Substitutions in a minibinder for a bacterial carboxymuconolactone decarboxylase-like domain-containing protein

Target sequence: MSDDADLKELTRRTARRLFHSLPAGSVGYETWKRFDKTLARELSMFFTGRLYSREVISQQQRELCAVASLTVLHRPHELHAHIHAALNVGASRQQVAEVIFQQVTYGGMPVVVAALDVYARVLGERGEPFPAEEAEPRPPRAGHPRTEPGSRSPLQ

Starting binder sequence: MSEEEIKKKLREILKEILEIFERVSDEPWFYGLEEEIDKIDSVEDFIYYSDEFGKALARNRSKLSDEDIEKLYEYFNQAYVLLEEISGEDVWLR

Predicted structure:
């Protein structure tokens, strides 16, 4: 396969792994295409294909770094896309939250609150619970004594 | 491959994707969707349903095995190659 065909395939597979949950226009291709389609495609091949497919750090690490940067920079549109991407490549909901929390050190409370509002929206779009919520923790038989046929206290 | 043969293949791929989701999910969005897939004819609608299945993967990721997730990525890749052929656009870019 030629080098150009290989790059195109790599770009498509990487784009779908990162951004499969996002509508068109979420990452900038549609905006660039309105002005220059060739340039829009070449930028996507570079950023998504060449840069975001590199393995020196994992895709999870790469997306968590993007989430940190976009939180501090106060870029909610781009942050929305990259929180989706982080979750799509296997970052846990708690990992995404932790990365956002830590940015209070560098960007202060307002950028973190704004980022958490973006994160809440992403979770709603994905039908996922907030990371502080536990799975339904009440199993039907939790806490029952093992002794049989033991009677329990009335009024339990 | 003719445009009509590409569309037929796309319908087949979308039904395979739907079948994977139906094994793990009872979301109302899937109800009657096989019949709607049979009716898809415009490039715009093929793109729409392919994109919506990408969103469905995000909603159902915790219910899917790693094997099924990789099958879905492969089906998405096949679908978007074909969508590029009938649209003339790299419709997988965002």
């Amino acid at each position: 396969m030629s080098d150009d065909a290989d790059l195109k395939e790599l770009t498509r597979r990487t784009a779908r792994r990162l951004f499969h949950s996002l509508p068109a226009g979420s990452v900038g291709y549609e905006t660039w295409k309105r002005f220059d389609k060739t340039l829009a495609r070449e930028l996507s091949m570079f950023f998504t294909g060449r840069l975001y497919s590199r393995e020196v750090i994992s895709q999870q690490q790469r997306e968590l770094c993007a989430v940190a940067s976009l939180t501090v920079l106060h870029r909610p549109h781009e942050l929305h896309a990259h929180i989706h991407a982080a979750l799509n490549v296997g970052a846990s909901r708690q990992q995404v939250a932790e990365v956002i929390f830590q940015q209070v050190t560098y960007g202060g409370m307002p950028v973190v609150v704004a980022a958490l509002d973006v994160y809440a929206r992403v979770l709603g779009e994905r039908g996922e619970p907030f990371p502080a919520e536990e799975a339904e923790p009440r199993p039907p038989r939790a806490g029952h004594p093992r002794t049989e046929p033991g009677s329990r206290s009335p009024l339990q | 491959m003719s445009e009509e043969e590409i569309k037929k293949k796309l319908r087949e791929i979308l039904k395979e994707i739907l079948e994977i989701f139906e094994r793990v999910s009872d979301e109302p969005w899937f109800y009657g969707l096989e019949e709607e897939i049979d009716k898809i004819d415009s490039v715009e609608d093929f793109i729409y349903y392919s994109d919506e299945f990408g969103k469905a993967l995000a909603r159902n990721r915790s219910k899917l095995s790693d094997e099924d997730i990789e099958k879905l990525y492969e089906y998405f890749n096949q679908a978007y190659v074909l969508l590029e052929e009938i649209s003339g656009e790299d419709v997988w870019l965002r």

All structures here are computed, and the effect of each substitution is inferred from the predicted interface rather than measured.

1. What happens when Lys55Gln and Arg59Gln are made together in the binder's helix 3? The modelled interaction gets weaker, so the starting design remains the parent. Gln55 rests against target Ser21 as the lysine did, and Gln59 leans on target Arg126, which Arg59 only grazed. The binder shifts and loses two positive charges, but the contacts show no clear cause.

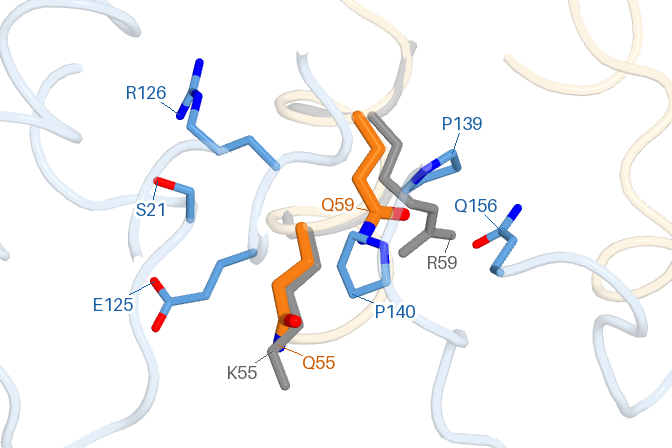
Lys55Gln and Arg59Gln near target Ser21, Glu125 and Arg126, with old side chains gray, new ones orange and target residues blue. Only one of the repeated predictions is pictured each time, with dashes for its possible hydrogen bonds; the text follows the consensus of the predictions, so the two can differ.

2. How does the binder fare with Glu74Gln in helix 4 and Arg94Val at the end of its tail? The pair is predicted to impair binding and is dropped. Neutral Gln74 cannot keep the salt bridge to target Arg13, and binder Asn77 also leaves that arginine. Arg94 had hydrogen-bonded along the backbone of the target loop around Gly25, whereas Val94 settles against target Ala15, Phe19 and Val27. Either change could be responsible.

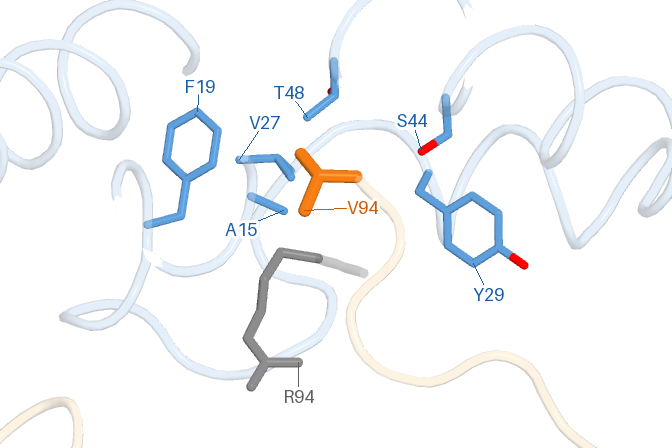
Arg94Val among target Ala15, Phe19 and Val27.

3. What do Glu70Gln and Asn77Ala, both in helix 4, do? They are predicted to be very harmful, and the parent stays. Glu70 formed a salt bridge with target Arg17, and Asn77 hydrogen-bonded to target Glu9 and Arg12. The mutant cannot be placed reliably, perhaps because it gives up two polar anchors at once.

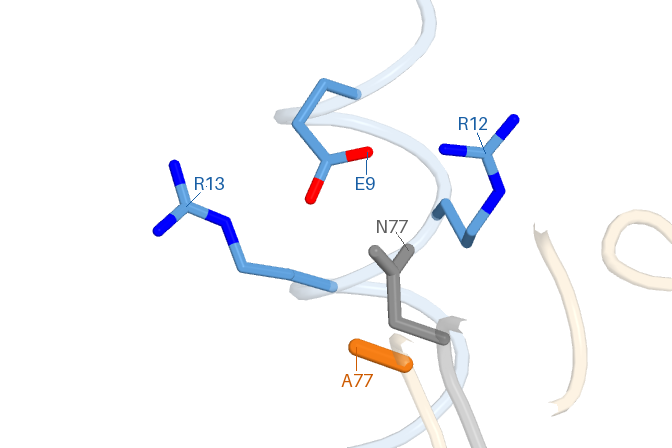
Asn77Ala beside target Glu9, Arg12 and Arg13.

4. What is the effect of Ala58Asn in helix 3? The modelled interaction gets much weaker, and the substitution is discarded. Ala58 lay against target Arg126, while the mutant has no dependable placement. A larger, polar side chain may not fit where a methyl group did.

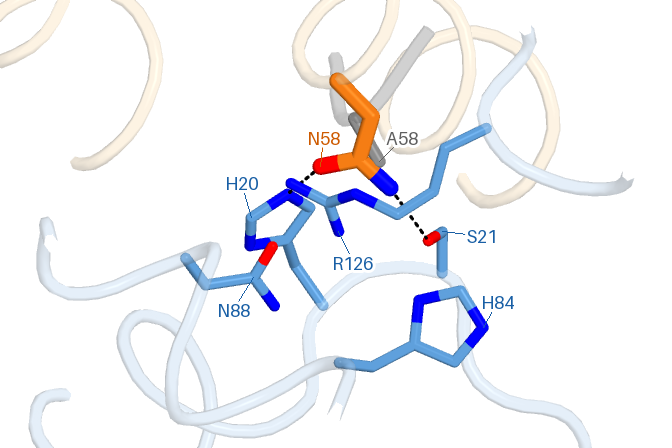
Ala58Asn near target His20, Asn88 and Arg126.

5. How do Asp51Glu in helix 3 and Tyr73Leu in helix 4 affect the complex? Together they are predicted to improve binding, and this mutant becomes the parent. Position 51 stays at the fringe of the interface. Tyr73 touched target Arg17 and His20, while the smaller Leu73 touches only Arg17. The binder resettles, bringing its Tyr80 against target Arg12 and loosening its Arg94 from target Ala24. Leucine may suit the hydrocarbon stem of Arg17, but neither substitution can be credited separately.

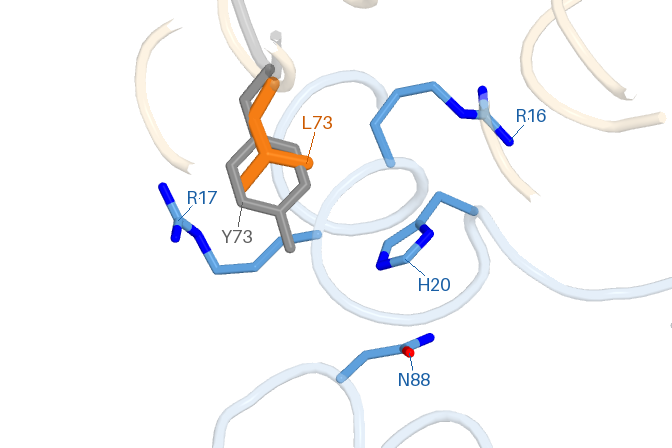
Tyr73Leu near target Arg16, Arg17 and His20.

6. What follows from Lys55Glu in helix 3 with Arg94Asn in the tail? A large impairment of binding is predicted, so the parent is kept. Lys55 rested on target Ser21, and Arg94 only brushed the target around Ala24 and Val27. No trustworthy complex emerges from this mutant, which reverses one positive charge and removes another.

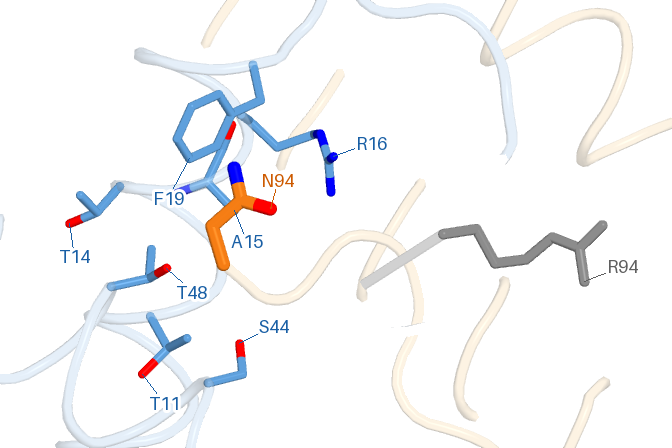
Arg94Asn overlaid on the parent complex, near target Ala15, Arg16 and Phe19.

7. What does Asn77Trp do in helix 4? It is predicted to be very harmful and is not retained. Tryptophan still touches target Glu9, Arg12 and Arg13, but the asparagine's hydrogen bond to Glu9 is gone. The binder moves, and its Tyr80 comes off target Arg12. The bulky ring probably suits this charged patch less well than a small amide.

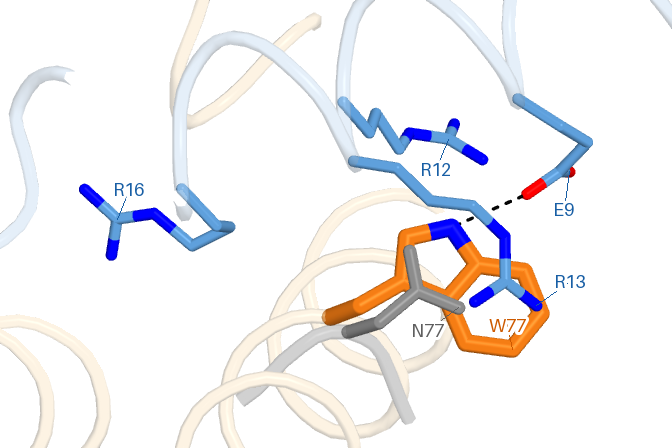
Asn77Trp against target Glu9, Arg12 and Arg13.

8. How does Ala58Lys in helix 3 turn out? Binding is predicted to be severely impaired, and alanine stays. The mutant's position on the target is uncertain. Lysine would bring a positive charge toward target Arg126, but neutral asparagine also fared badly, so limited room is the simpler inference.

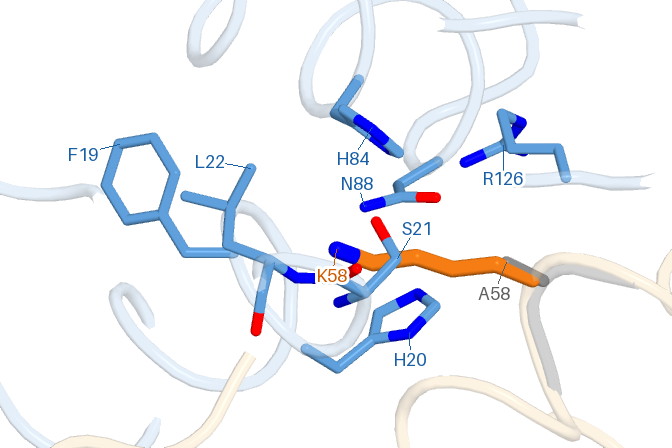
Ala58Lys overlaid on the parent complex, near target His20, Asn88 and Arg126.

9. What comes of Arg59Gln in helix 3 with Arg94Lys in the tail? The modelled interaction gets weaker, leaving the parent in place. Gln59 again leans on target Arg126. Lys94 gains a hydrogen bond to the backbone of target Leu22 but sits near positive target Arg16, and binder Tyr80 loses target Arg12. Repulsion may contribute, though Arg59Gln could also be the cause.

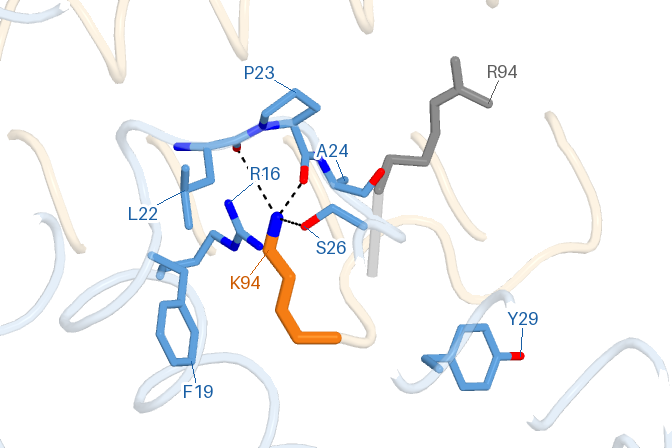
Arg94Lys near target Arg16 and Leu22.

10. What happens with Lys55Asn and Arg61Val, both in helix 3? The combination is predicted to be very harmful and is set aside. In the parent, Lys55 meets target Ser21 and Arg61 skims the target around Asn88. The mutant yields no reliable complex. Both new residues are shorter and less favorable in a helix, and either might matter.

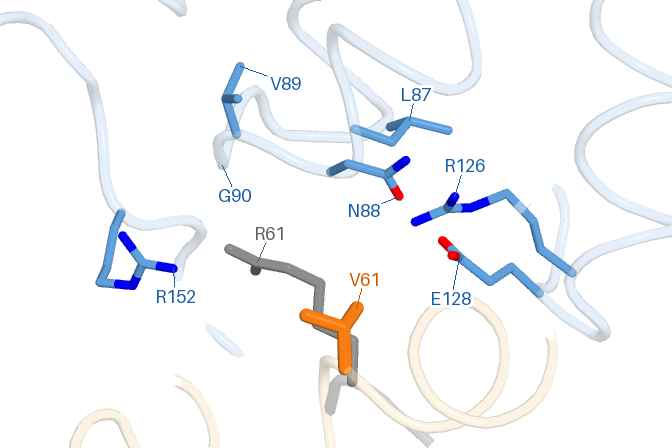
Arg61Val overlaid on the parent complex, near target Leu87, Asn88 and Val89.

11. What is the result of Gly54Pro in helix 3? The modelled interaction gets far weaker, so glycine is kept. The backbone of Gly54 hydrogen-bonds to target His20, and with proline no binding arrangement is predicted with confidence. Its ring probably distorts the helix and crowds this close approach.

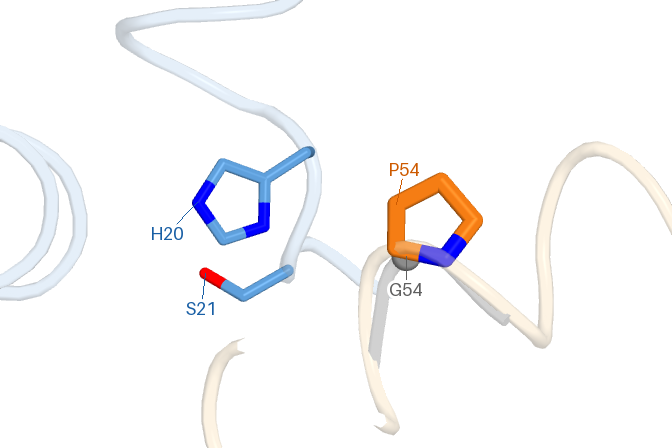
Gly54Pro overlaid on the parent complex, beside target His20 and Ser21.

12. How does the binder respond to Arg61Asn in helix 3? The substitution is predicted to impair binding and is dropped. Arg61 made only glancing contact around target Asn88, but Asn61 makes no lasting contact at all, and the binder shifts. The arginine's reach may be useful even where its touch is light.

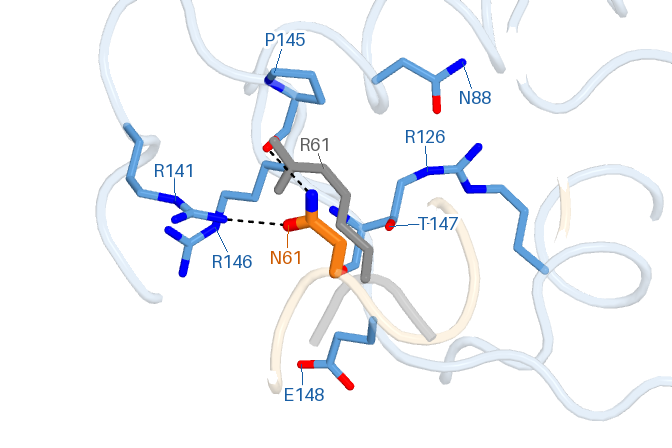
Arg61Asn with target Asn88 and Arg126.

13. What do Glu70Pro and Leu73Val do in helix 4? They are predicted to be very harmful, and the parent stands. Both original residues engage target Arg17, the glutamate by charge and the leucine by nonpolar contact. The mutant cannot be positioned reliably. Proline removes the salt bridge and may bend the helix, while valine has less reach.

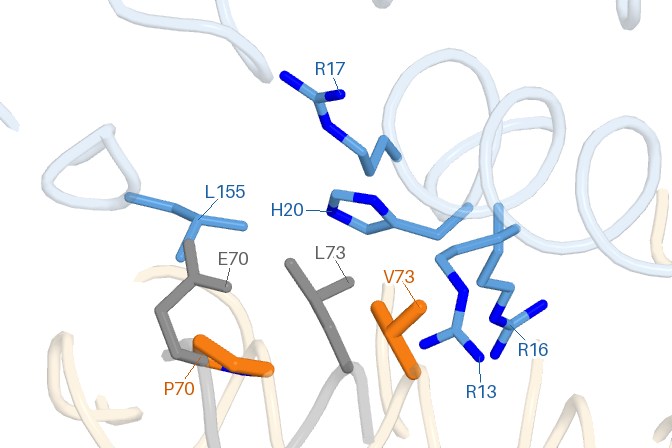
Glu70Pro and Leu73Val near target Arg17.

14. What is the effect of Trp92Asp and Leu93Ile in the tail? The modelled interaction gets much weaker, and neither is kept. Trp92 lay across target Lys8, Thr11 and Arg12, with a backbone hydrogen bond to target Arg16, and Leu93 sat against target Tyr29 and Ser44. The mutant has no credible placement. Losing the broad ring seems the likelier cause, although the altered branching at 93 may count too.

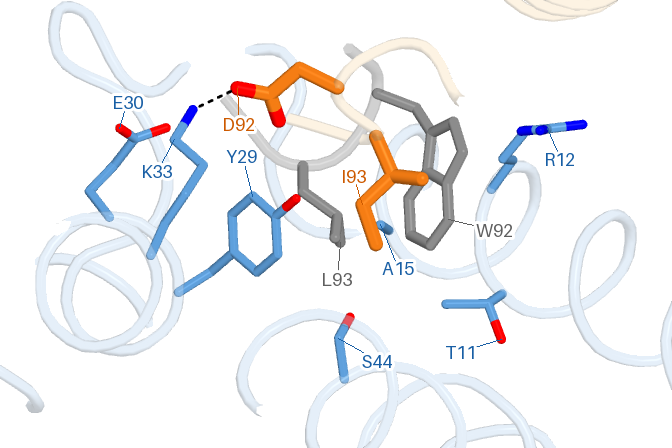
Trp92Asp and Leu93Ile near target Thr11, Arg12, Tyr29 and Ser44.

15. What does Lys55Glu in helix 3 do by itself? It is predicted to impair binding greatly, so lysine stays. As in mutant 6, the complex becomes uncertain, which shows that this substitution suffices without Arg94Asn. The lysine's modest contact with target Ser21 does not explain so large an effect.

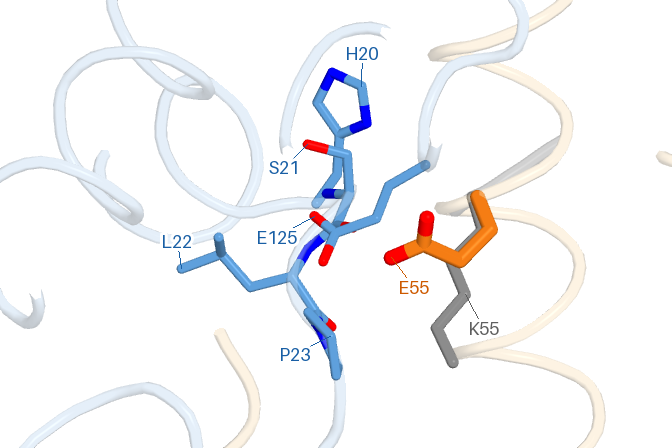
Lys55Glu overlaid on the parent complex, near target Ser21 and Glu125.

16. How does Phe76Met in helix 4 fare? It is predicted to be harmless but brings no gain, and the parent is unchanged. Both side chains only graze target Arg16, so exchanging one hydrophobic residue for another probably alters little at the interface.

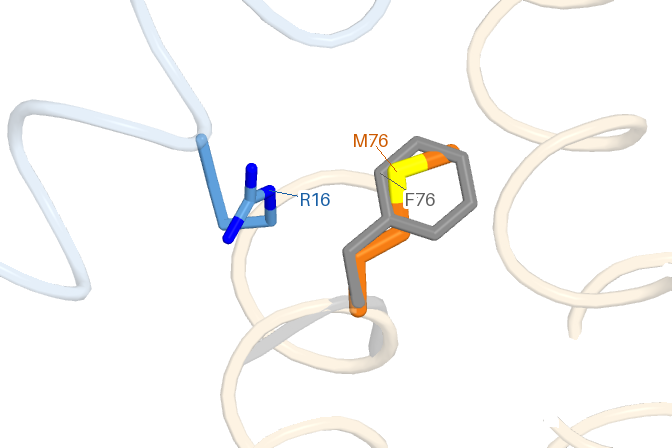
Phe76Met near target Arg16.

17. What happens with Asp90Phe in the tail? It is predicted to be helpful, and the mutant becomes the parent. Asp90 formed salt bridges with target Lys8 and Arg41, while Phe90 lies against both and reaches target Met45. As the binder shifts, its Trp92 meets target Arg16 and its Arg94 returns to target Ala24. Binder Asn77 moves its hydrogen bond from target Glu9 to Arg12, which binder Tyr80 leaves. Covering the methionine and the two hydrocarbon stems apparently outweighs the lost charge pairs.

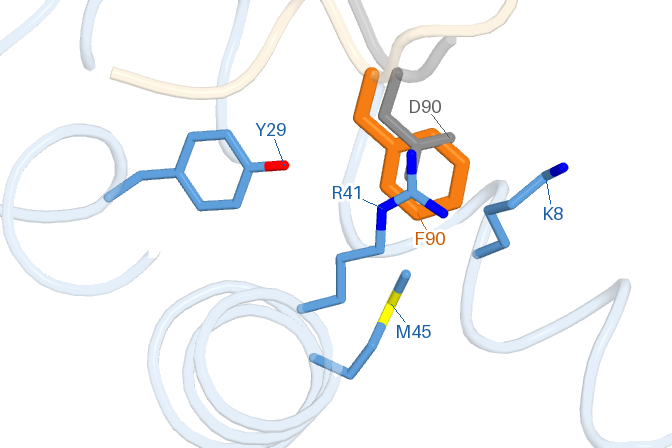
Asp90Phe against target Lys8, Arg41 and Met45.

18. What does Val91Phe do in the tail? The modelled interaction gets weaker, and valine is retained. Val91 had no persistent target contact, whereas Phe91 makes a backbone hydrogen bond with target Gly25, and binder Glu51 gains target Pro23 and Ala24. However, binder Phe90, Trp92 and Arg94 lose target Met45, Arg16 and Ala24 respectively. The added ring seems to pull the tail from a better arrangement.

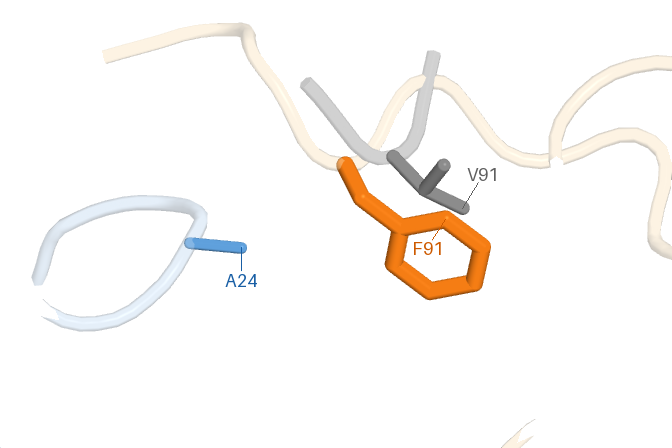
Val91Phe near target Ala24.

The best design is mutant 17, carrying Asp51Glu, Tyr73Leu and Asp90Phe. Its interface is confidently modelled, and it is predicted to bind far better than the starting design.

Final binder sequence: MSEEEIKKKLREILKEILEIFERVSDEPWFYGLEEEIDKIDSVEDFIYYSEEFGKALARNRSKLSDEDIEKLLEYFNQAYVLLEEISGEFVWLR

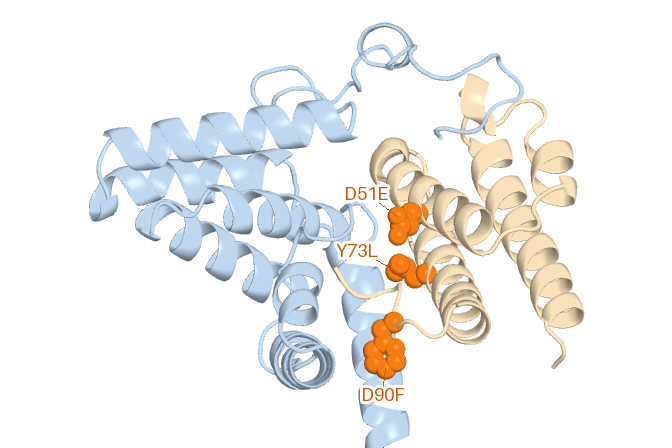
The final complex, with the target pale blue, the binder pale orange and the substituted side chains as orange spheres.

Against this arginine-rich target surface, the predictions favor a mix of charge pairing and nonpolar cover. In binder helix 4, Glu70, Glu74 and Glu84 pair with target Arg17, Arg13 and Lys8/Arg12 respectively, alongside a small polar Asn77 and a leucine at 73, the latter gained together with Glu51. Binder helix 3 does best with tiny residues at 54 and 58, facing target His20 and Arg126, and long basic ones at 55 and 61. In the binder's tail, the predictions favor Phe90 by target Met45, Trp92 over target Lys8 and Arg12, and Leu93 by target Tyr29, with Arg94 retained. They disfavor prolines in the contact helices, larger residues at 58, an acid at 55, and bulky rings at 77 or 91.